# Fitting a minibinder to an exonuclease domain-containing protein

How can a small protein cover a greasy surface while accommodating the negative charges around it? This site, on an exonuclease domain-containing protein from Spiribacter halobius, sets tryptophan, leucine, isoleucine and proline side chains among aspartates and glutamates. The starting binder has 70 residues and three helices.

Target sequence: MTEHPAPLPCFIDVEASGIAPDSYPVEVAWSKPDGSVTDCLIAPVDYWTHWDANAEAIHGIPRELAVREGESVERVTLRLNAALGQVGVAYSDASALDGWWLDVLFEAAGLLPEFRVAPAIEVFPDTTLAALEGYKEAAYQRIGGQRHRAETDVRALLEAYRLASQGAGQR

Starting binder: MTKEEKREATKRFGEKLKEQAEGFSEKAKEAEIEELEKLIDSKPKYSGDIDEVTNEFYDAFKNIKERLKQ

The predicted pose of the binder on its target:
Amino acid sequence: MTEHPAPLPCFIDVEASGIAPDSYPVEVAWSKPDGSVTDCLIAPVDYWTHWDANAEAIHGIPRELAVREGESVERVTLRLNAALGQVGVAYSDASALDGWWLDVLFEAAGLLPEFRVAPAIEVFPDTTLAALEGYKEAAYQRIGGQRHRAETDVRALLEAYRLASQGAGQR
Amino acid sequence: MTKEEKREATKRFGEKLKEQAEGFSEKAKEAEIEELEKLIDSKPKYSGDIDEVTNEFYDAFKNIKERLKQ
Repeated sequence: MTEHPAPLPCFIDVEASGIAPDSYPVEVAWSKPDGSVTDCLIAPVDYWTHWDANAEAIHGIPRELAVREGESVERVTLRLNAALGQVGVAYSDASALDGWWLDVLFEAAGLLPEFRVAPAIEVFPDTTLAALEGYKEAAYQRIGGQRHRAETDVRALLEAYRLASQGAGQR
Repeated sequence: MTKEEKREATKRFGEKLKEQAEGFSEKAKEAEIEELEKLIDSKPKYSGDIDEVTNEFYDAFKNIKERLKQ
């Protein structure tokens, strides 16, 4: 049996067509307990027609890019369940909306999620919301990348977790 | 989606939040409230492009936030 470092929390982040009852996800990223990060654009199904230019201005994903290069809802949901189903929980910095958009995704795919979404603060022991924001800002400075893209936001949460856990001698 | 379908989606969103929050720590409830406050503040101040049911969706954030504060 190979010994390895303690497993990391699984983080998840979603970018969407906007904020509306008929909005839908266009990008999802998640991390696994070994710290690996996966990012998928999601090809919209035909009846997903909402689009908010203000959301696009924030995340930088034109709808036609998701149509052209996105993975099917069926493939993305199978990958999510395979990656997160045994752990059973993924942590999000926007758990209300990310959970909602994941429900929209799984409904479109005809699958049930095998994990729940919970607020990221729950895995940060003895950490206030203000302290978490500080760790996240430091994390973004260390990793770079475009804020408001799902992969970057997941990597920032992982790094924030490592920073908050600092004191065990790991860097 | 029809207006009625959008209203039903808003209702299901609110029900999901209530179910999720039943087990939240006080810190997790505070995080959810802060997220909802950011969403409410992000609503376009004016947009001829926001339809009636999207405005209702934003109003639902206010209602959910107030329930969490109880």

All structures and outcomes here are computed, so every statement about binding is a prediction from a model. Each candidate makes one substitution in the template, the best design so far, and is compared with it.

## Phenylalanine 57 to valine

What happens when valine replaces this ring in the binder's third helix?

Prediction: The candidate ranks far worse. Phe57 lies against target Ile19, Ala20 and Pro21, whereas valine reaches only Pro21. Binder Lys16, Lys27 and Glu30 also lose contacts, suggesting that the ring helps seat the whole binder.

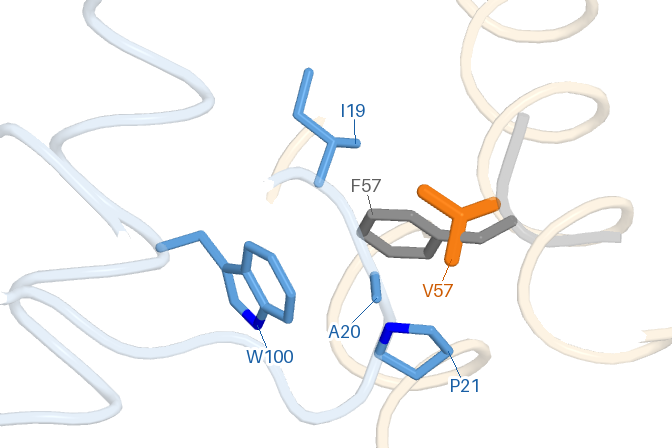
Phenylalanine 57 to valine beside target Ile19, Ala20, Pro21 and Trp100, with the old side chain gray, the new one orange and target residues blue. Each close-up shows one of several predicted models, with close polar atoms joined by dashes; the text follows the consensus of the predictions, so the two can differ.

## Glutamate 30 to aspartate

Does shortening this acid in helix 2 matter?

Prediction: Predicted binding is essentially unchanged. Glu30 rests against target Leu129, which aspartate, one methylene shorter, only grazes. That contact seems to contribute little.

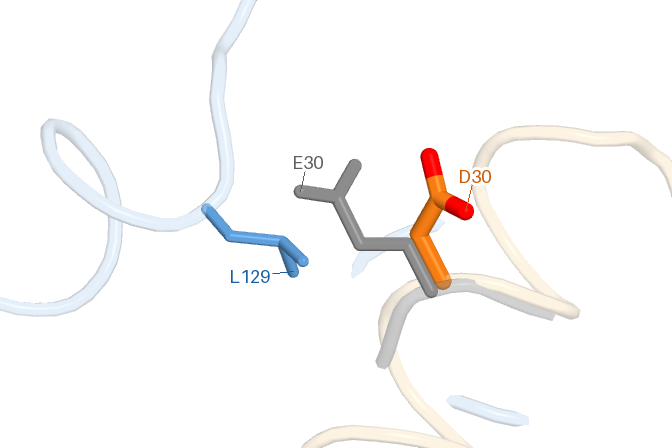
Glutamate 30 to aspartate, with target Leu129.

## Threonine 10 to aspartate

How does aspartate fare at this position in helix 1?

Prediction: The modelled interface deteriorates sharply. Thr10 skims target Pro21; aspartate presses against it, and the binder shifts. Binder Phe13 and Leu17 gain contacts, but Met1 and Lys6 lose their packing against target Asp22, and Lys6 also leaves Pro21. A carboxylate is probably unwelcome against a nonpolar ring with another acid next door.

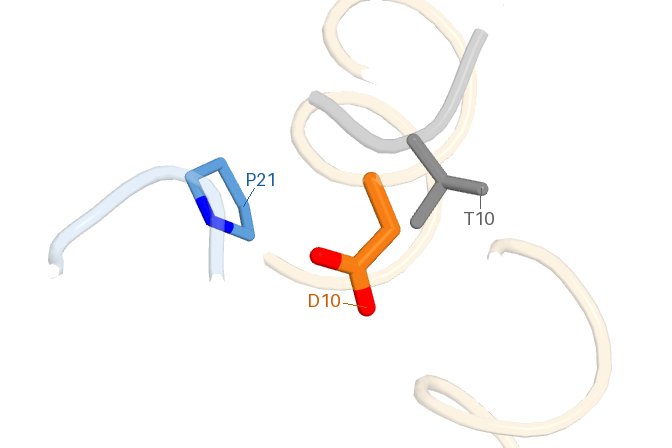
Threonine 10 to aspartate near target Pro21, with the old binder laid onto the new pose.

## Leucine 39 to valine

What does a smaller hydrophobic residue do here in helix 2?

Prediction: The candidate ranks about level with the template. Leu39 touches target Leu97, while valine touches target Ile19 instead. One nonpolar contact apparently compensates for the other.

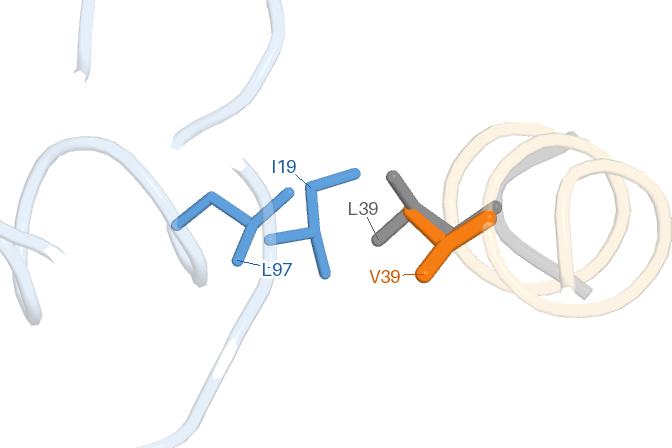
Leucine 39 to valine, with target Ile19 and Leu97.

## Serine 47 to valine

What comes of putting valine in the loop between helices 2 and 3?

Prediction: The candidate outperforms the template in silico and replaces it. Neither serine nor valine makes lasting contact with the target, so contacts do not explain the gain. Valine may restrict the loop's flexibility.

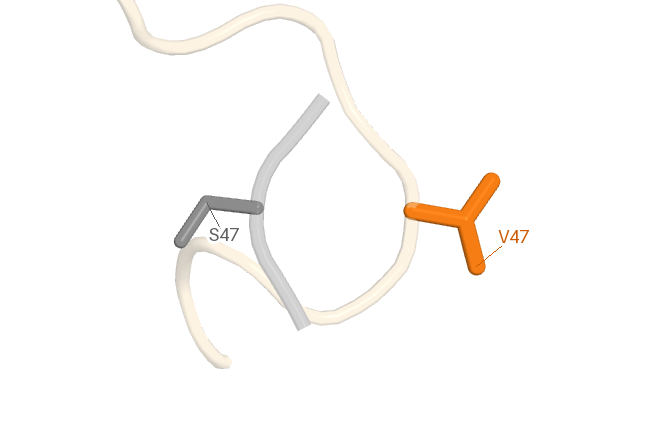
Serine 47 to valine, with the old binder laid onto the new pose and no target residue close enough to draw.

## Alanine 60 to valine

How do two extra carbons at this helix 3 position affect the design?

Prediction: The modelled interface improves, and Val60 joins Val47 in the template. Neither side chain steadily touches the target. Better packing within the binder is a possible cause, though the contacts cannot confirm it.

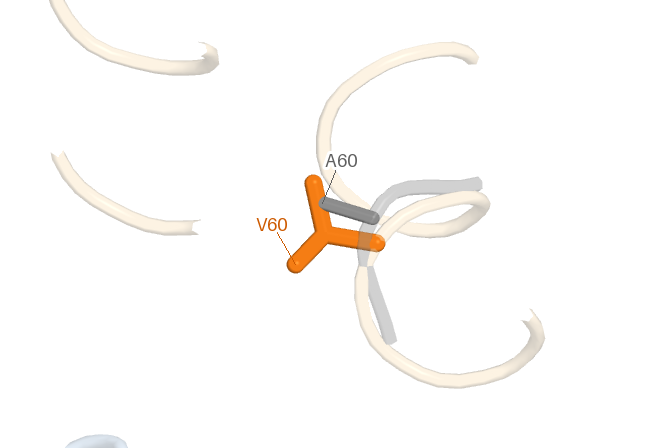
Alanine 60 to valine, with no target residue close enough to draw.

## Threonine 54 to valine

What if this helix 3 threonine trades its hydroxyl for a methyl group?

Prediction: The ranking stays about the same. The two similarly shaped residues both just brush target Ile19, Ala20 and Pro21, so the hydroxyl appears dispensable.

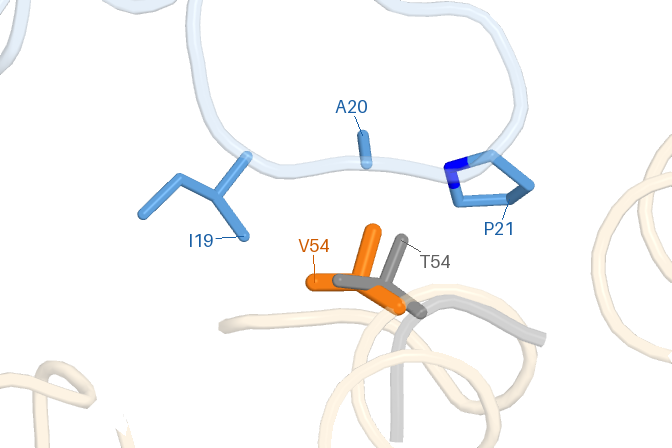
Threonine 54 to valine, with target Ile19, Ala20 and Pro21.

## Threonine 54 to isoleucine

And what does the longer isoleucine do there?

Prediction: It leaves predicted binding much as it was. Isoleucine turns a glancing touch into packing against target Ala20, and binder Ala9 picks up target Pro21. These additions bring no clear benefit, so Thr54 stays.

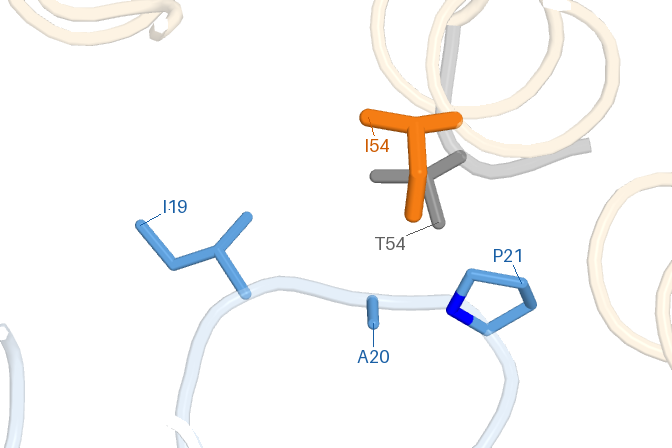
Threonine 54 to isoleucine, with target Ile19, Ala20 and Pro21.

## Phenylalanine 61 to isoleucine

How does the design respond to isoleucine in place of this helix 3 ring?

Prediction: The candidate performs comparably in silico. Phe61 contacts target Ile19 and Leu97, while isoleucine scarcely reaches Ile19. Elsewhere, binder Ala9 gains target Pro21 and binder Ala31 loses target Ile121. This ring seems less important than Phe57, although their replacements differ.

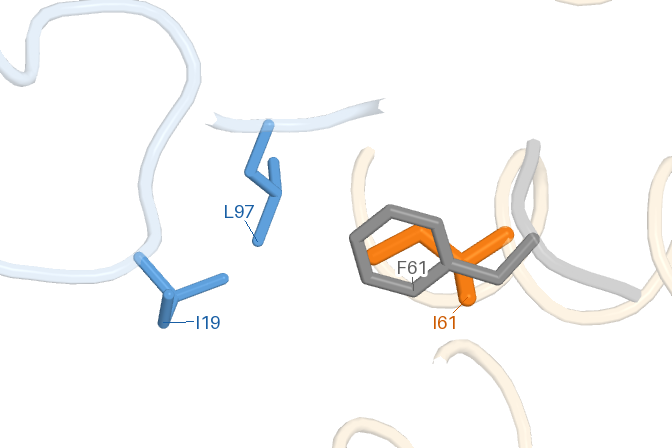
Phenylalanine 61 to isoleucine, with target Ile19 and Leu97.

## Lysine 16 to threonine

What follows when this helix 1 lysine becomes short and neutral?

Prediction: The substitution is predicted to weaken binding. Lys16 runs along target Gly99 and Trp100 and forms a salt bridge with Asp103. Threonine keeps none of these contacts, probably because it lacks both the reach and the charge.

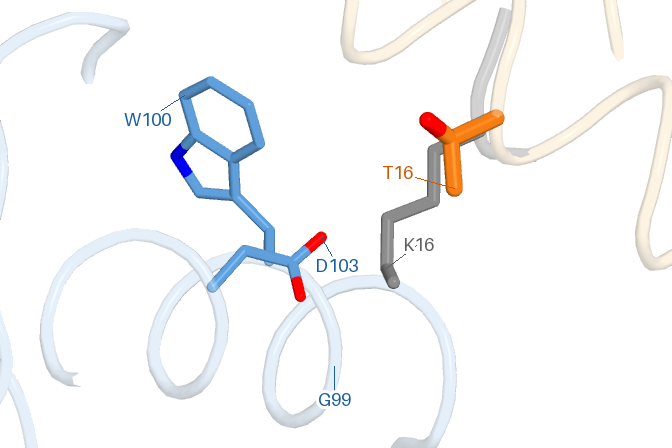
Lysine 16 to threonine, with target Gly99, Trp100 and Asp103.

## Glutamine 20 to threonine

Can threonine stand in for this polar residue of helix 1?

Prediction: The candidate underperforms in silico. Gln20 lightly touches target Ser95, Ala96 and Val117, while threonine has no steady partner. Binder Lys16 also loses its packing on target Gly99 and Trp100. Glutamine may help position that lysine, or the branched threonine may suit the helix less well.

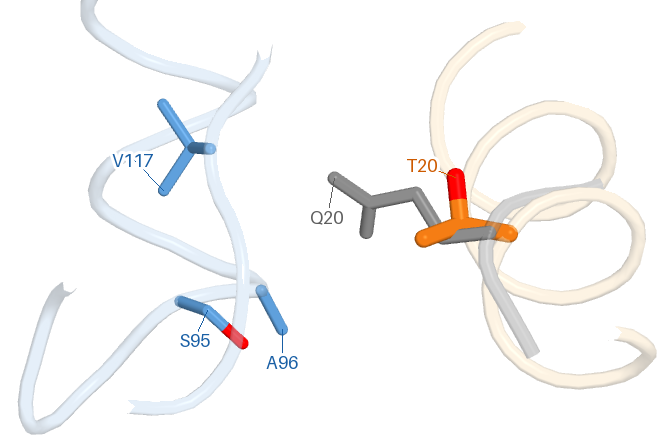
Glutamine 20 to threonine, with target Ser95, Ala96 and Val117.

## Alanine 28 to lysine

What does a long, positive side chain do here in helix 2?

Prediction: Predicted binding is greatly reduced. Ala28 nestles against target Pro119 and Glu122. Lysine forms a salt bridge with Glu122 but gives up Pro119, while binder Phe13, Lys16 and Phe24 lose target Leu97, Trp100 and Pro119, respectively. Its bulk likely disrupts a close fit, costing more than the charge pair returns.

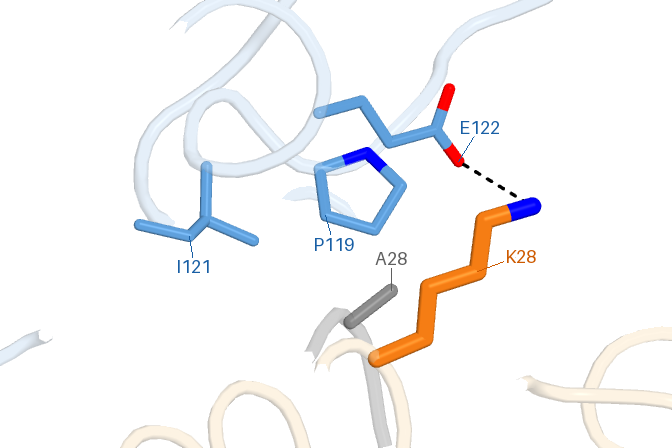
Alanine 28 to lysine, with target Pro119, Ile121 and Glu122.

## Glutamate 32 to arginine

What is the effect of reversing this charge in helix 2?

Prediction: The candidate ranks better and becomes the template. In the preceding template, Glu32 only grazes target Ser95 and Ala96; arginine hydrogen-bonds to Ser95 and lies against Ala96. Binder Glu35 also gains hydrogen bonds to the backbone of both and packs against Ala96. This network plausibly outweighs two lost contacts, binder Lys16 with target Trp100 and binder Ala31 with target Leu129.

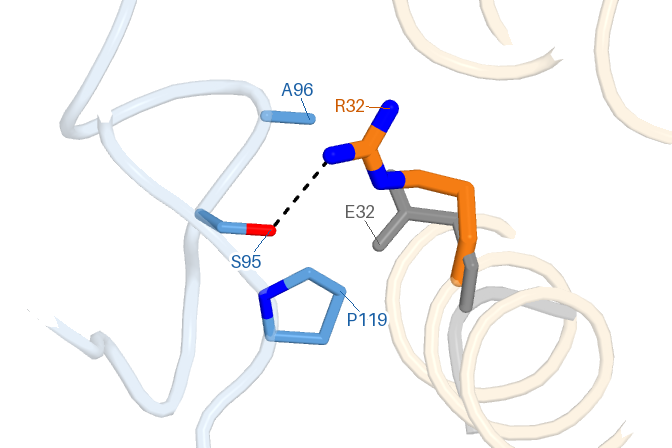
Glutamate 32 to arginine, with target Ser95, Ala96 and Pro119.

## Glutamate 34 to alanine

How does trimming this helix 2 side chain to a methyl group play out?

Prediction: The modelled interface holds roughly steady. Glu34 leans on target Leu129, which alanine hardly reaches. As at binder position 30, loosening contact with this leucine seems to cost little.

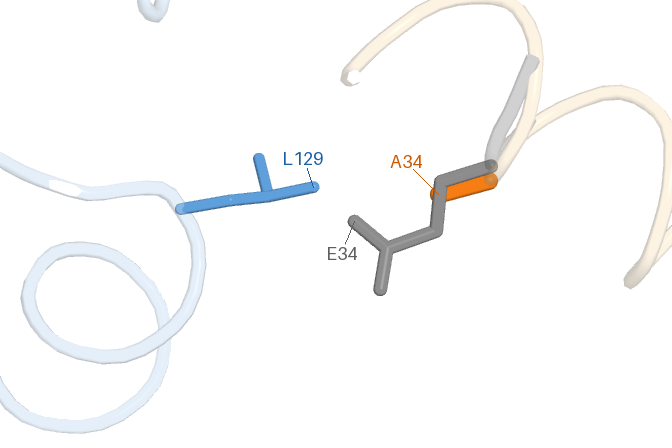
Glutamate 34 to alanine, with target Leu129.

## Isoleucine 64 to glutamine

What happens when this helix 3 residue becomes polar?

Prediction: The candidate ranks alongside the template. Neither residue has a stable target contact. Binder Ala9 gains target Pro21, binder Arg12 gains target Trp100, and binder Gln20 hydrogen-bonds to the backbone of target Ser95, all without clear advantage.

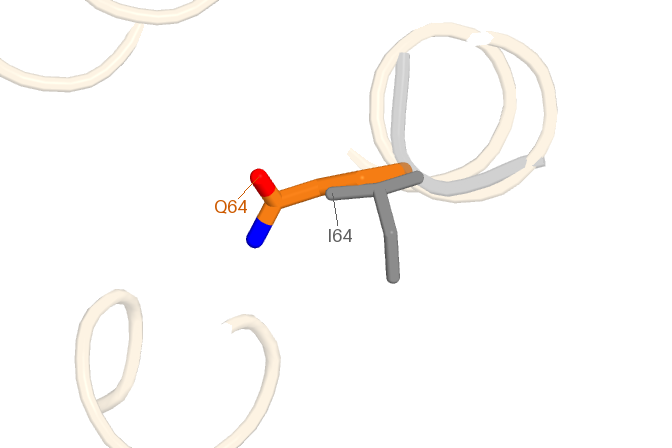
Isoleucine 64 to glutamine, with no target residue close enough to draw.

## Lysine 6 to arginine

Does the choice of positive group matter at this helix 1 position?

Prediction: Predicted binding is effectively unchanged. Both residues lie against target Pro21 and Asp22 and form a salt bridge with Asp22, so either appears adequate. Binder Glu35 meanwhile trades packing on target Ala96 for a hydrogen bond to Ser95.

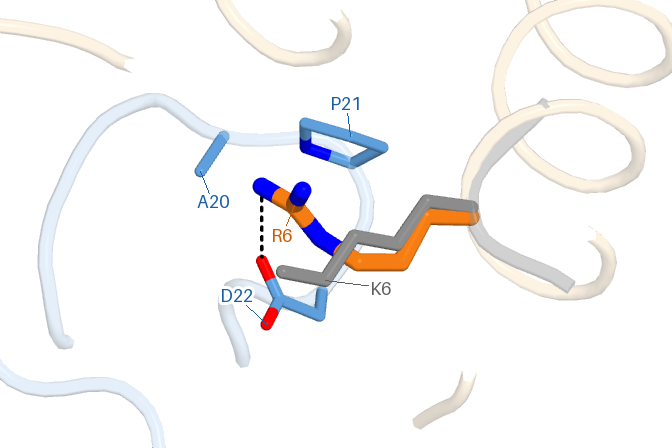
Lysine 6 to arginine, with target Ala20, Pro21 and Asp22.

## The resulting design

The best design carries serine 47 to valine, alanine 60 to valine and glutamate 32 to arginine. It ranks far better than the starting binder, and its interface is predicted with confidence.

Final binder: MTKEEKREATKRFGEKLKEQAEGFSEKAKEARIEELEKLIDSKPKYVGDIDEVTNEFYDVFKNIKERLKQ

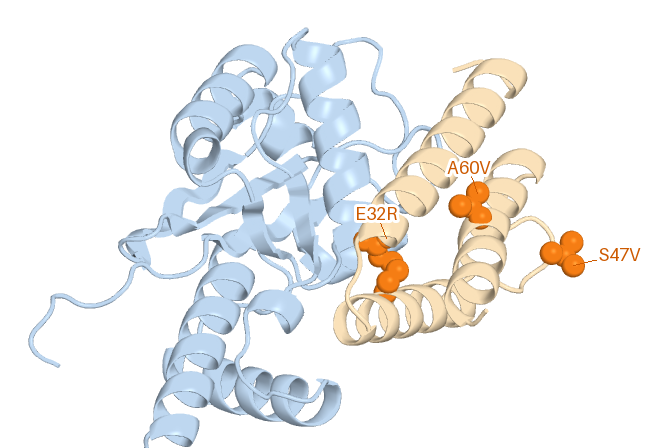
The final complex, with the target pale blue, the binder pale orange and the side chains that differ from the start as orange spheres.

## What this target wants

The predictions favor a large hydrophobic side chain at binder position 57, where phenylalanine ultimately spans target Ile19, Ala20, Pro21, Leu97 and Trp100. Binder Phe13, Leu17, Phe24 and Tyr58 add nonpolar contacts, though their individual contributions are untested.

They also favor a long, positive residue at binder position 16, facing target Asp103, and accept lysine or arginine at 6, facing target Asp22. Binder Arg32 and Glu35 supply hydrogen bonds around target Ser95 and Ala96. Away from direct contact, valine is preferred at 47 and 60, while positions 30, 34, 39, 54, 61 and 64 tolerate the substitutions tried.

The models argue against shrinking binder Phe57, putting aspartate at 10, placing threonine at 16 or 20, or replacing the small Ala28 with lysine, even when that creates a salt bridge.